# Substitutions in an antibody Fv against the intersectin-1 SH3 domain

The target was the SH3 domain of human intersectin-1.

Target sequence: KKPEIAQVIASYTATGPEQLTLAPGQLILIRKKNPGGWWEGELQARGKKRQIGWFPANYVKLLSP

Starting Fv, numbered sequentially along each chain: VH: EVQLVQSGAEVKKPGASVKVSCKASGYTFTSYPMHWVRQAPGQGLEWIGYILPAVDLTTYARKFQGRVTMTADTSTSTVYMELSSLRSEDTAVYYCARFLGPPAAALGYWGQGTLVTVSS VL: DVQVTQSPSSLSASVGDRVTITCRSSQSVFKFPGKDLLSWYLHKPGKAPQLLIYEASTRASGVPDRFSGSGSGTDFTLTISSLQPEDFATYYCQQGNLQRLTFGQGTKVEIK

Modelled complex:
Amino acid sequence: KKPEIAQVIASYTATGPEQLTLAPGQLILIRKKNPGGWWEGELQARGKKRQIGWFPANYVKLLSP
Amino acid sequence: EVQLVQSGAEVKKPGASVKVSCKASGYTFTSYPMHWVRQAPGQGLEWIGYILPAVDLTTYARKFQGRVTMTADTSTSTVYMELSSLRSEDTAVYYCARFLGPPAAALGYWGQGTLVTVSS
Amino acid sequence: DVQVTQSPSSLSASVGDRVTITCRSSQSVFKFPGKDLLSWYLHKPGKAPQLLIYEASTRASGVPDRFSGSGSGTDFTLTISSLQPEDFATYYCQQGNLQRLTFGQGTKVEIK
Repeated sequence: KKPEIAQVIASYTATGPEQLTLAPGQLILIRKKNPGGWWEGELQARGKKRQIGWFPANYVKLLSP
Repeated sequence: EVQLVQSGAEVKKPGASVKVSCKASGYTFTSYPMHWVRQAPGQGLEWIGYILPAVDLTTYARKFQGRVTMTADTSTSTVYMELSSLRSEDTAVYYCARFLGPPAAALGYWGQGTLVTVSS
Repeated sequence: DVQVTQSPSSLSASVGDRVTITCRSSQSVFKFPGKDLLSWYLHKPGKAPQLLIYEASTRASGVPDRFSGSGSGTDFTLTISSLQPEDFATYYCQQGNLQRLTFGQGTKVEIK
């Protein structure tokens, strides 16, 4: 049960309320993976409210531990 | 408004390569994959692959792996699709297309098409 | 690889007829967020394909009410409730996810 962290590699603008808007360089803790190519994750931001939502998986790169 | 404008018709001989362009406007070019689809005469629509322009990330259909190369020029908002080792079976109208919006996985915006003819 | 098969391959119909085209995927189509990622297109020679239906049953903007989509999982249907002269075309279903797409072989709807 190892946490997976991904880094955003392309800008994405959410098209629905359950989605995240992403900017390159952001780090995301991966929570769920949908086989349709959508992942749910939590943006890693110091001191900010939890931001959890869905985004296209091809806009991120998994980081090696 | 989203617009996709493709380069003009090409005539090629077998064994040559062709490079078709697709210039995008009306949206943030680097944030959406550009897909390519073709239709040969008497045949159905066939998906070729896509490129995500921000980082040149590509995915190609198995049939075209090794013969197709997609690139992007972010300064001109243009995607290129190059198909090599052309055969007569590659004669087709080639379309660039973009998803309506990511959740749908549906091609809502299409270029006008580029006829590529491969003949001796 | 996912195979997508349409039925029939072609049909002849008259203006005003109800037309039904089926689409079968060799495995359940992808879903997100709970919607089947199955689309229908209309294609006429010399024109770009036109998206009609996405997410199995949602009409694209500007598509007339006579077009409807239904089904889930592996079996899907496009229905044209009253065929119009402009509807004579080839129709394609398409399954996929955000990374890979597969089109059916097409169904040609011809004037009787």

All structures and binding effects were predicted computationally, not measured.

## Trial 1

Heavy-chain aspartate 56 was changed to glycine and leucine 57 to glutamine. Only Leu57 had a steady contact, with target Asn58. The predicted effect was improved binding, and this design became the baseline for further substitutions. Gly56 made no steady contact and Gln57 only grazed Asn58, leaving the gain unexplained.

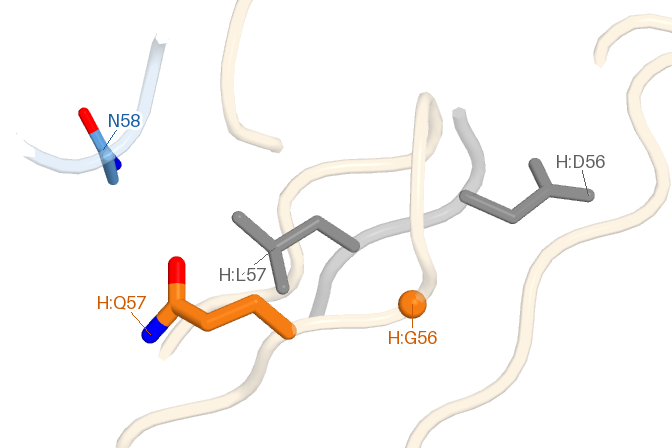
Heavy-chain aspartate 56 to glycine and leucine 57 to glutamine beside target Asn58, with old side chains gray, new ones orange and the target blue. In every panel, a dashed line is a polar contact in that particular model; a bond that most other predictions lack is treated as absent in the text.

## Trial 2

Heavy-chain serine 31 and proline 102 and light-chain leucine 98 were each changed to tyrosine. They had contacted, respectively, target Tyr59, Tyr12, and a patch comprising Gly36, Gly37, Trp38 and Pro56. Computed binding was slightly weaker, and the baseline stood. Tyr102 reached additional target residues, but Tyr98 kept only Trp38 and lost a backbone hydrogen bond to Gly36, possibly offsetting any benefit.

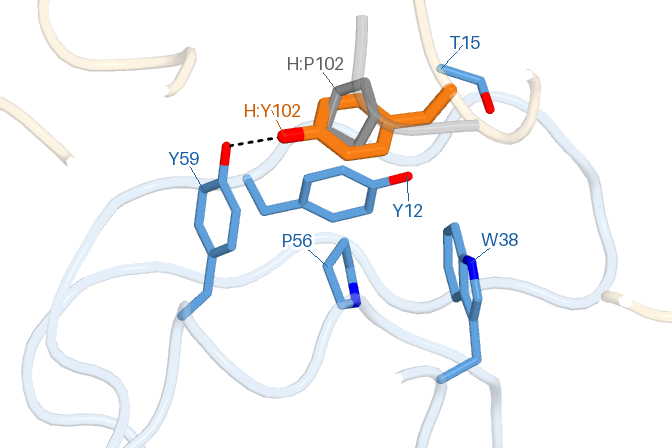
Heavy-chain proline 102 to tyrosine, with target Tyr12, Thr15, Trp38, Pro56 and Tyr59.

## Trial 3

Heavy-chain proline 103 to leucine was combined with light-chain leucine 98 to histidine. Both old residues had rested against target Trp38. The pair greatly reduced predicted binding and was dropped. No reliable pose emerged, so contacts could not explain the loss.

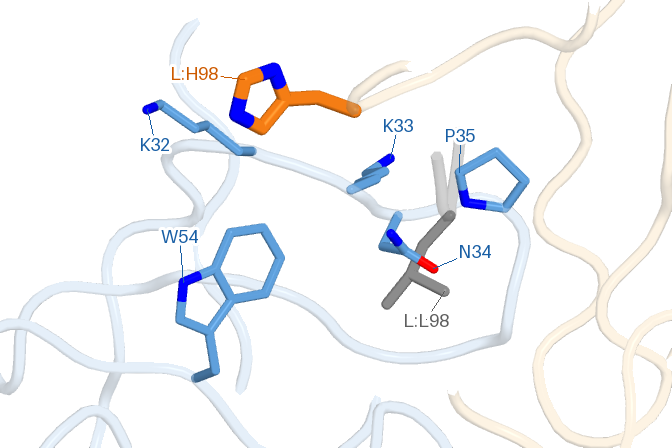
Light-chain leucine 98 to histidine, with the old binder overlaid on the new pose near target Lys32 to Pro35 and Trp54.

## Trial 4

Heavy-chain proline 103, against target Thr15 and Trp38, became serine, and light-chain glutamine 99, against target Gly36 and Gly37, became phenylalanine. An improvement was predicted, and both were kept. Ser103 retained Trp38, while Phe99 covered target Gly37, Ala57 and Asn58. The ring may have buried more surface, although its contribution was not isolated.

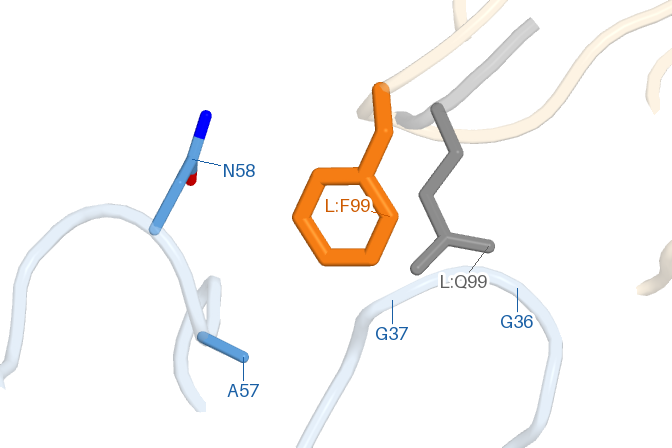
Light-chain glutamine 99 to phenylalanine, with target Gly36, Gly37, Ala57 and Asn58.

## Trial 5

Heavy-chain serine 31 was changed to glutamine and valine 55 to glutamate. Ser31 had hydrogen-bonded to target Ser11 and Tyr59, and Val55 had touched target Ile9. Computed binding was far weaker, and neither was kept. The pose was uncertain, but placing a charge beside hydrophobic Ile9 may have been costly.

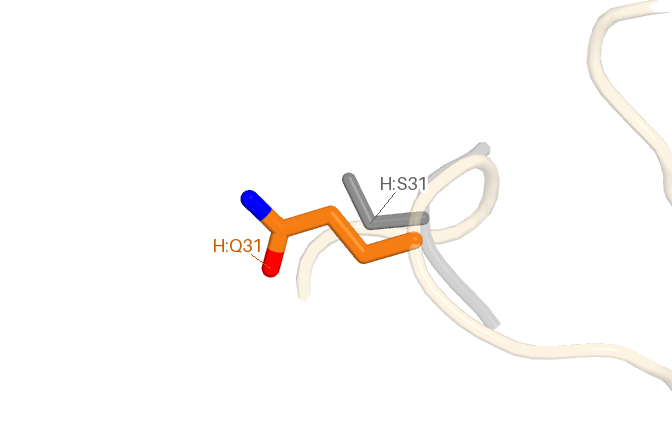
Heavy-chain serine 31 to glutamine, with the old binder overlaid on the new pose.

## Trial 6

The light chain received lysine 31 to arginine, proline 33 to leucine and phenylalanine 99 to tyrosine. The Lys31 backbone had bonded to target Asn34, Pro33 had lacked steady contact, and Phe99 had covered target Gly37, Ala57 and Asn58. The combination reduced predicted binding and was discarded. Tyr99 hydrogen-bonded to the Gly37 backbone but left Ala57, and heavy-chain packing against target Ala10 disappeared. New polar contacts perhaps failed to repay the lost packing.

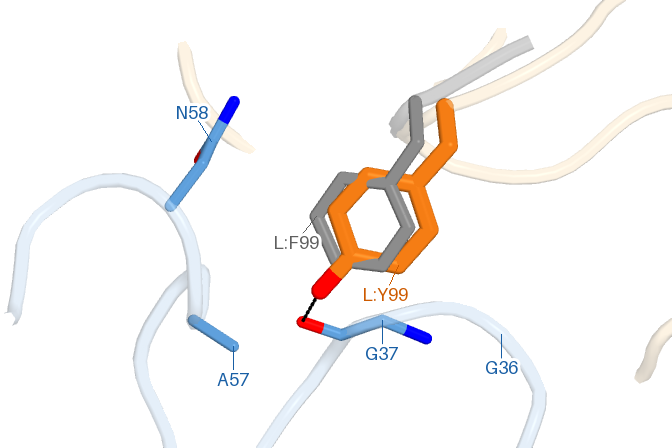
Light-chain phenylalanine 99 to tyrosine, with target Gly36, Gly37, Ala57 and Asn58.

## Trial 7

Heavy-chain proline 102, which touched target Tyr12, Thr15 and Trp38, was changed to isoleucine. The prediction was improved binding, and this lone substitution entered the baseline. Ile102 lay against target Tyr12, Trp38 and Pro56. Its branched hydrocarbon side chain probably fitted this largely aromatic surface better.

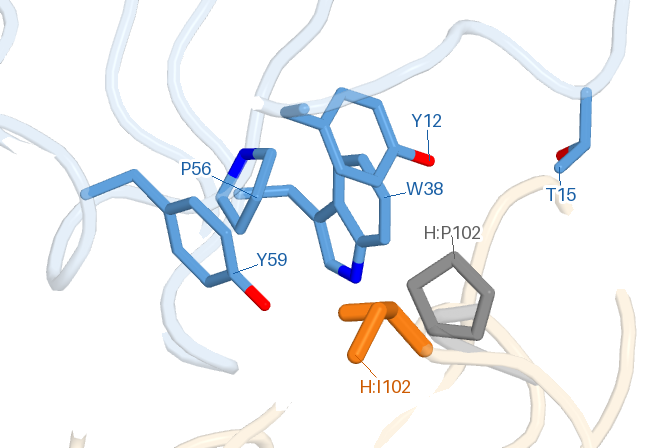
Heavy-chain proline 102 to isoleucine, with target Tyr12, Thr15, Trp38, Pro56 and Tyr59.

## Trial 8

Heavy-chain alanine 104 to serine accompanied light-chain proline 33 to leucine. Neither old residue had steadily contacted the target. Weaker binding was computed, and the baseline stood. Leu33 reached target Glu18 and Trp54, but heavy-chain Leu52 lost target Ala10 and heavy-chain Ile102 traded target Pro56 for Tyr59, suggesting an unfavorable shift elsewhere.

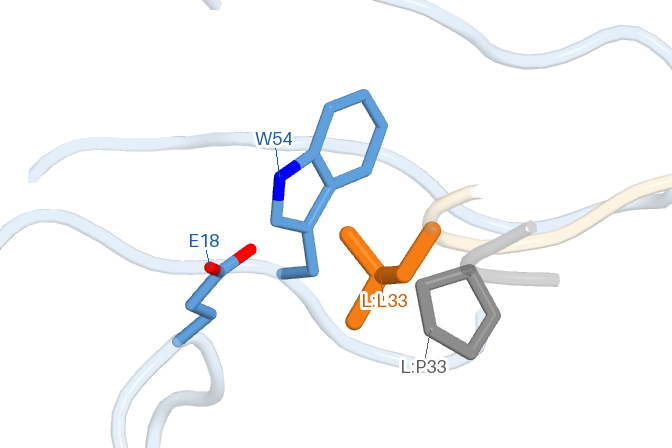
Light-chain proline 33 to leucine, with target Glu18 and Trp54.

## Trial 9

Proline 33 was changed to leucine in both chains, and heavy-chain leucine 107 to phenylalanine. Only heavy-chain Pro33 had even brushed the target, at Asn58 and Tyr59. The set boosted predicted binding and was carried forward. Heavy-chain Leu33 met target Tyr59, light-chain Leu33 met target Glu18, and Phe107 made no steady contact. Fuller packing around Tyr59 may have helped, but no single substitution could be credited.

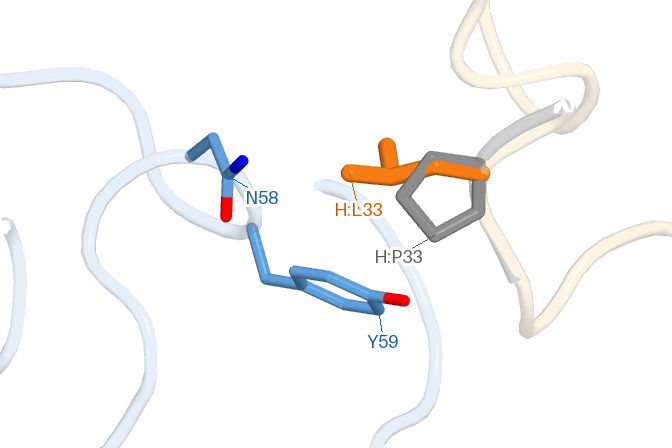
Heavy-chain proline 33 to leucine, with target Asn58 and Tyr59.

## Trial 10

Light-chain phenylalanine 32, against target Trp38 and Trp54, became glutamine, and light-chain leucine 33, against target Glu18, became lysine. A large impairment was predicted, and both were dropped. Gln32 hydrogen-bonded to Trp38 but lost Trp54, while Lys33 formed a salt bridge with Glu18. These polar interactions probably could not replace aromatic packing against both tryptophans.

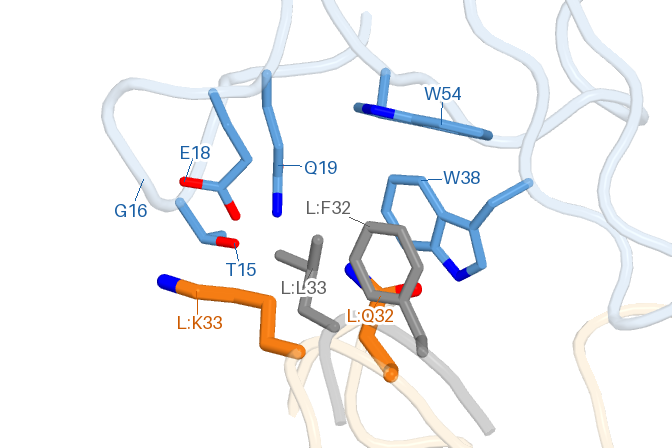
Light-chain phenylalanine 32 to glutamine and leucine 33 to lysine, with target Glu18, Trp38 and Trp54.

## Trial 11

Heavy-chain tyrosine 32 was changed to histidine and glutamine 57 to glutamate. Tyr32 had grazed target Tyr59, and Gln57 target Ile9 and Asn58. Computed binding was essentially unaltered, so the baseline remained. Glu57 formed a salt bridge with target Lys61, whose benefit may have been cancelled by the cost of desolvating the charges.

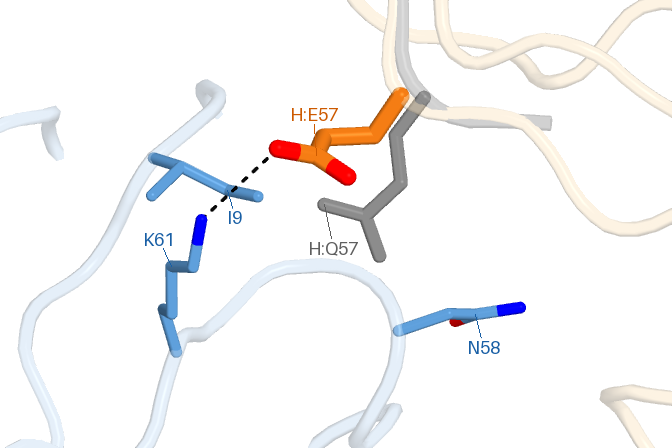
Heavy-chain glutamine 57 to glutamate, with target Ile9, Asn58 and Lys61.

## Trial 12

Light-chain leucine 98, whose packing partners were target Gly37, Trp38 and Pro56, was changed to asparagine. This reduced predicted binding and was not kept. Asn98 preserved the backbone hydrogen bonds to target Gly36 and Asn58 and added a bond to Gly37, but lost Pro56. The site apparently favored hydrophobic packing over another hydrogen bond.

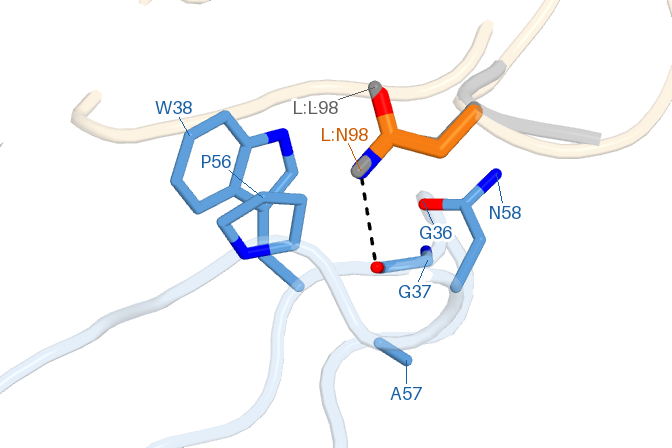
Light-chain leucine 98 to asparagine, with target Gly36 to Trp38 and Pro56 to Asn58.

## Trial 13

Light-chain phenylalanine 32 was changed to methionine and leucine 98 to glycine. Both had leaned on target Trp38. The predicted impairment was severe, and the baseline stood. No dependable pose was obtained, although removing two partners of Trp38 together was a plausible cause.

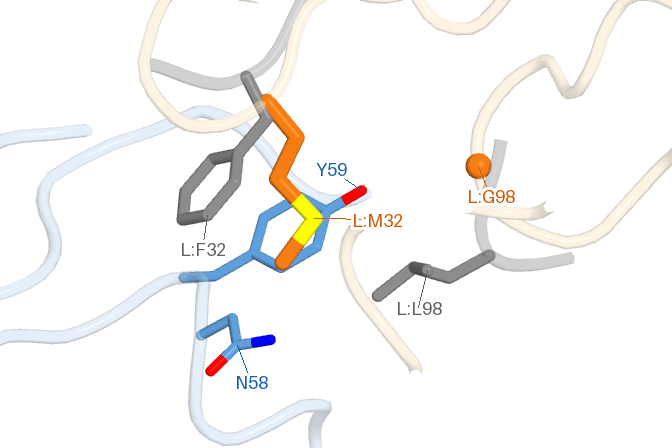
Light-chain leucine 98 to glycine and phenylalanine 32 to methionine, with the old binder overlaid on the new pose near target Asn58 and Tyr59.

## Trial 14

Heavy-chain tyrosine 32 to histidine was paired with light-chain lysine 31 to arginine. Tyr32 had skimmed target Tyr59, and the Lys31 backbone had bonded to target Asn34. Slightly tighter binding was computed, and both were adopted. The contacts were unchanged and offered no explanation.

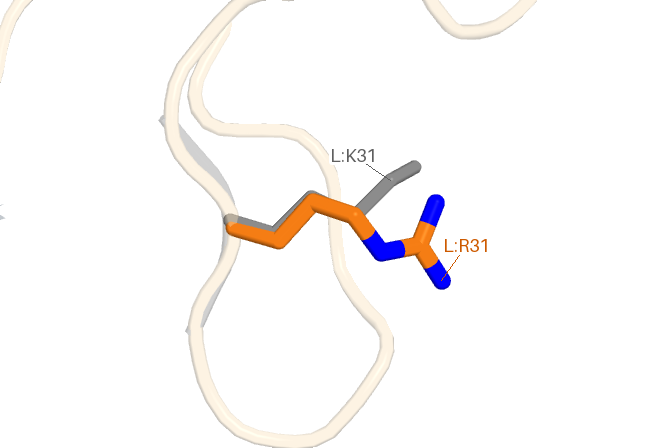
Light-chain lysine 31 to arginine.

## Trial 15

Heavy-chain glutamine 57 to serine and serine 103 to proline joined light-chain phenylalanine 32 to methionine. Gln57 had hydrogen-bonded to the target Asn58 backbone, Ser103 had touched target Trp38, and Phe32 target Trp38 and Trp54. The set lowered predicted binding and was discarded. Pro103 and Met32 kept those partners, but Ser57 lost contact and light-chain Arg31 lost its bond to target Asn34. The missing bonds or aromatic ring may have contributed.

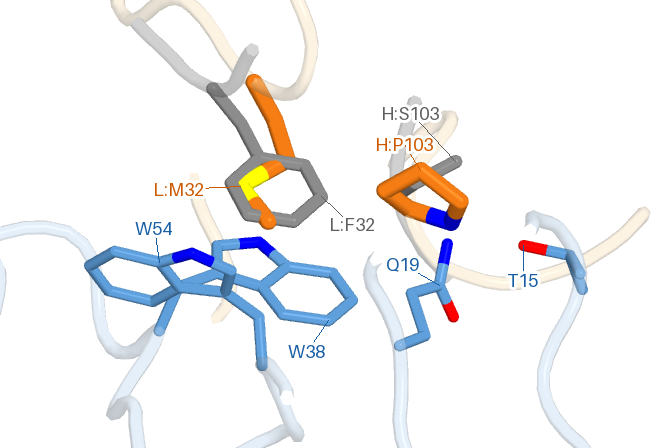
Light-chain phenylalanine 32 to methionine and heavy-chain serine 103 to proline, with target Thr15, Gln19, Trp38 and Trp54.

## Final design and target preferences

The trial 14 design was the best overall, with far better predicted binding than the start and a moderately confident interface. It carried heavy-chain His32, Leu33, Gly56, Gln57, Ile102, Ser103 and Phe107, and light-chain Arg31, Leu33 and Phe99.

Final Fv: VH: EVQLVQSGAEVKKPGASVKVSCKASGYTFTSHLMHWVRQAPGQGLEWIGYILPAVGQTTYARKFQGRVTMTADTSTSTVYMELSSLRSEDTAVYYCARFLGISAAAFGYWGQGTLVTVSS VL: DVQVTQSPSSLSASVGDRVTITCRSSQSVFRFLGKDLLSWYLHKPGKAPQLLIYEASTRASGVPDRFSGSGSGTDFTLTISSLQPEDFATYYCQQGNLFRLTFGQGTKVEIK

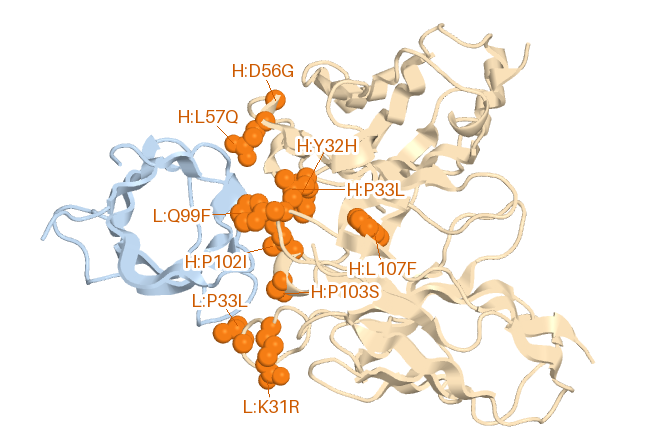
The final complex, with the target pale blue, the binder pale orange and substituted side chains as orange spheres.

The predictions favored hydrophobic packing around target Trp38, Trp54 and Pro56, supplied by branched aliphatic residues (heavy-chain Ile102 and light-chain Leu98) and an aromatic ring (light-chain Phe32). Single substitutions supported the first two. Support came only from combinations for Phe32, for light-chain Phe99 against target Gly37 and Asn58, and for heavy-chain Leu33 against target Tyr59. The favored design also kept nonpolar heavy-chain Leu52, Ala54 and Val55 over target Ile9 and Ala10, and hydrogen bonds to target Asn34, Gly36, Asn58 and Tyr59.

The predictions disfavored every design that replaced light-chain Leu98 or Phe32, as well as the one placing a charge at heavy-chain position 55. Added hydrogen bonds or salt bridges did not appear to compensate for lost hydrophobic packing.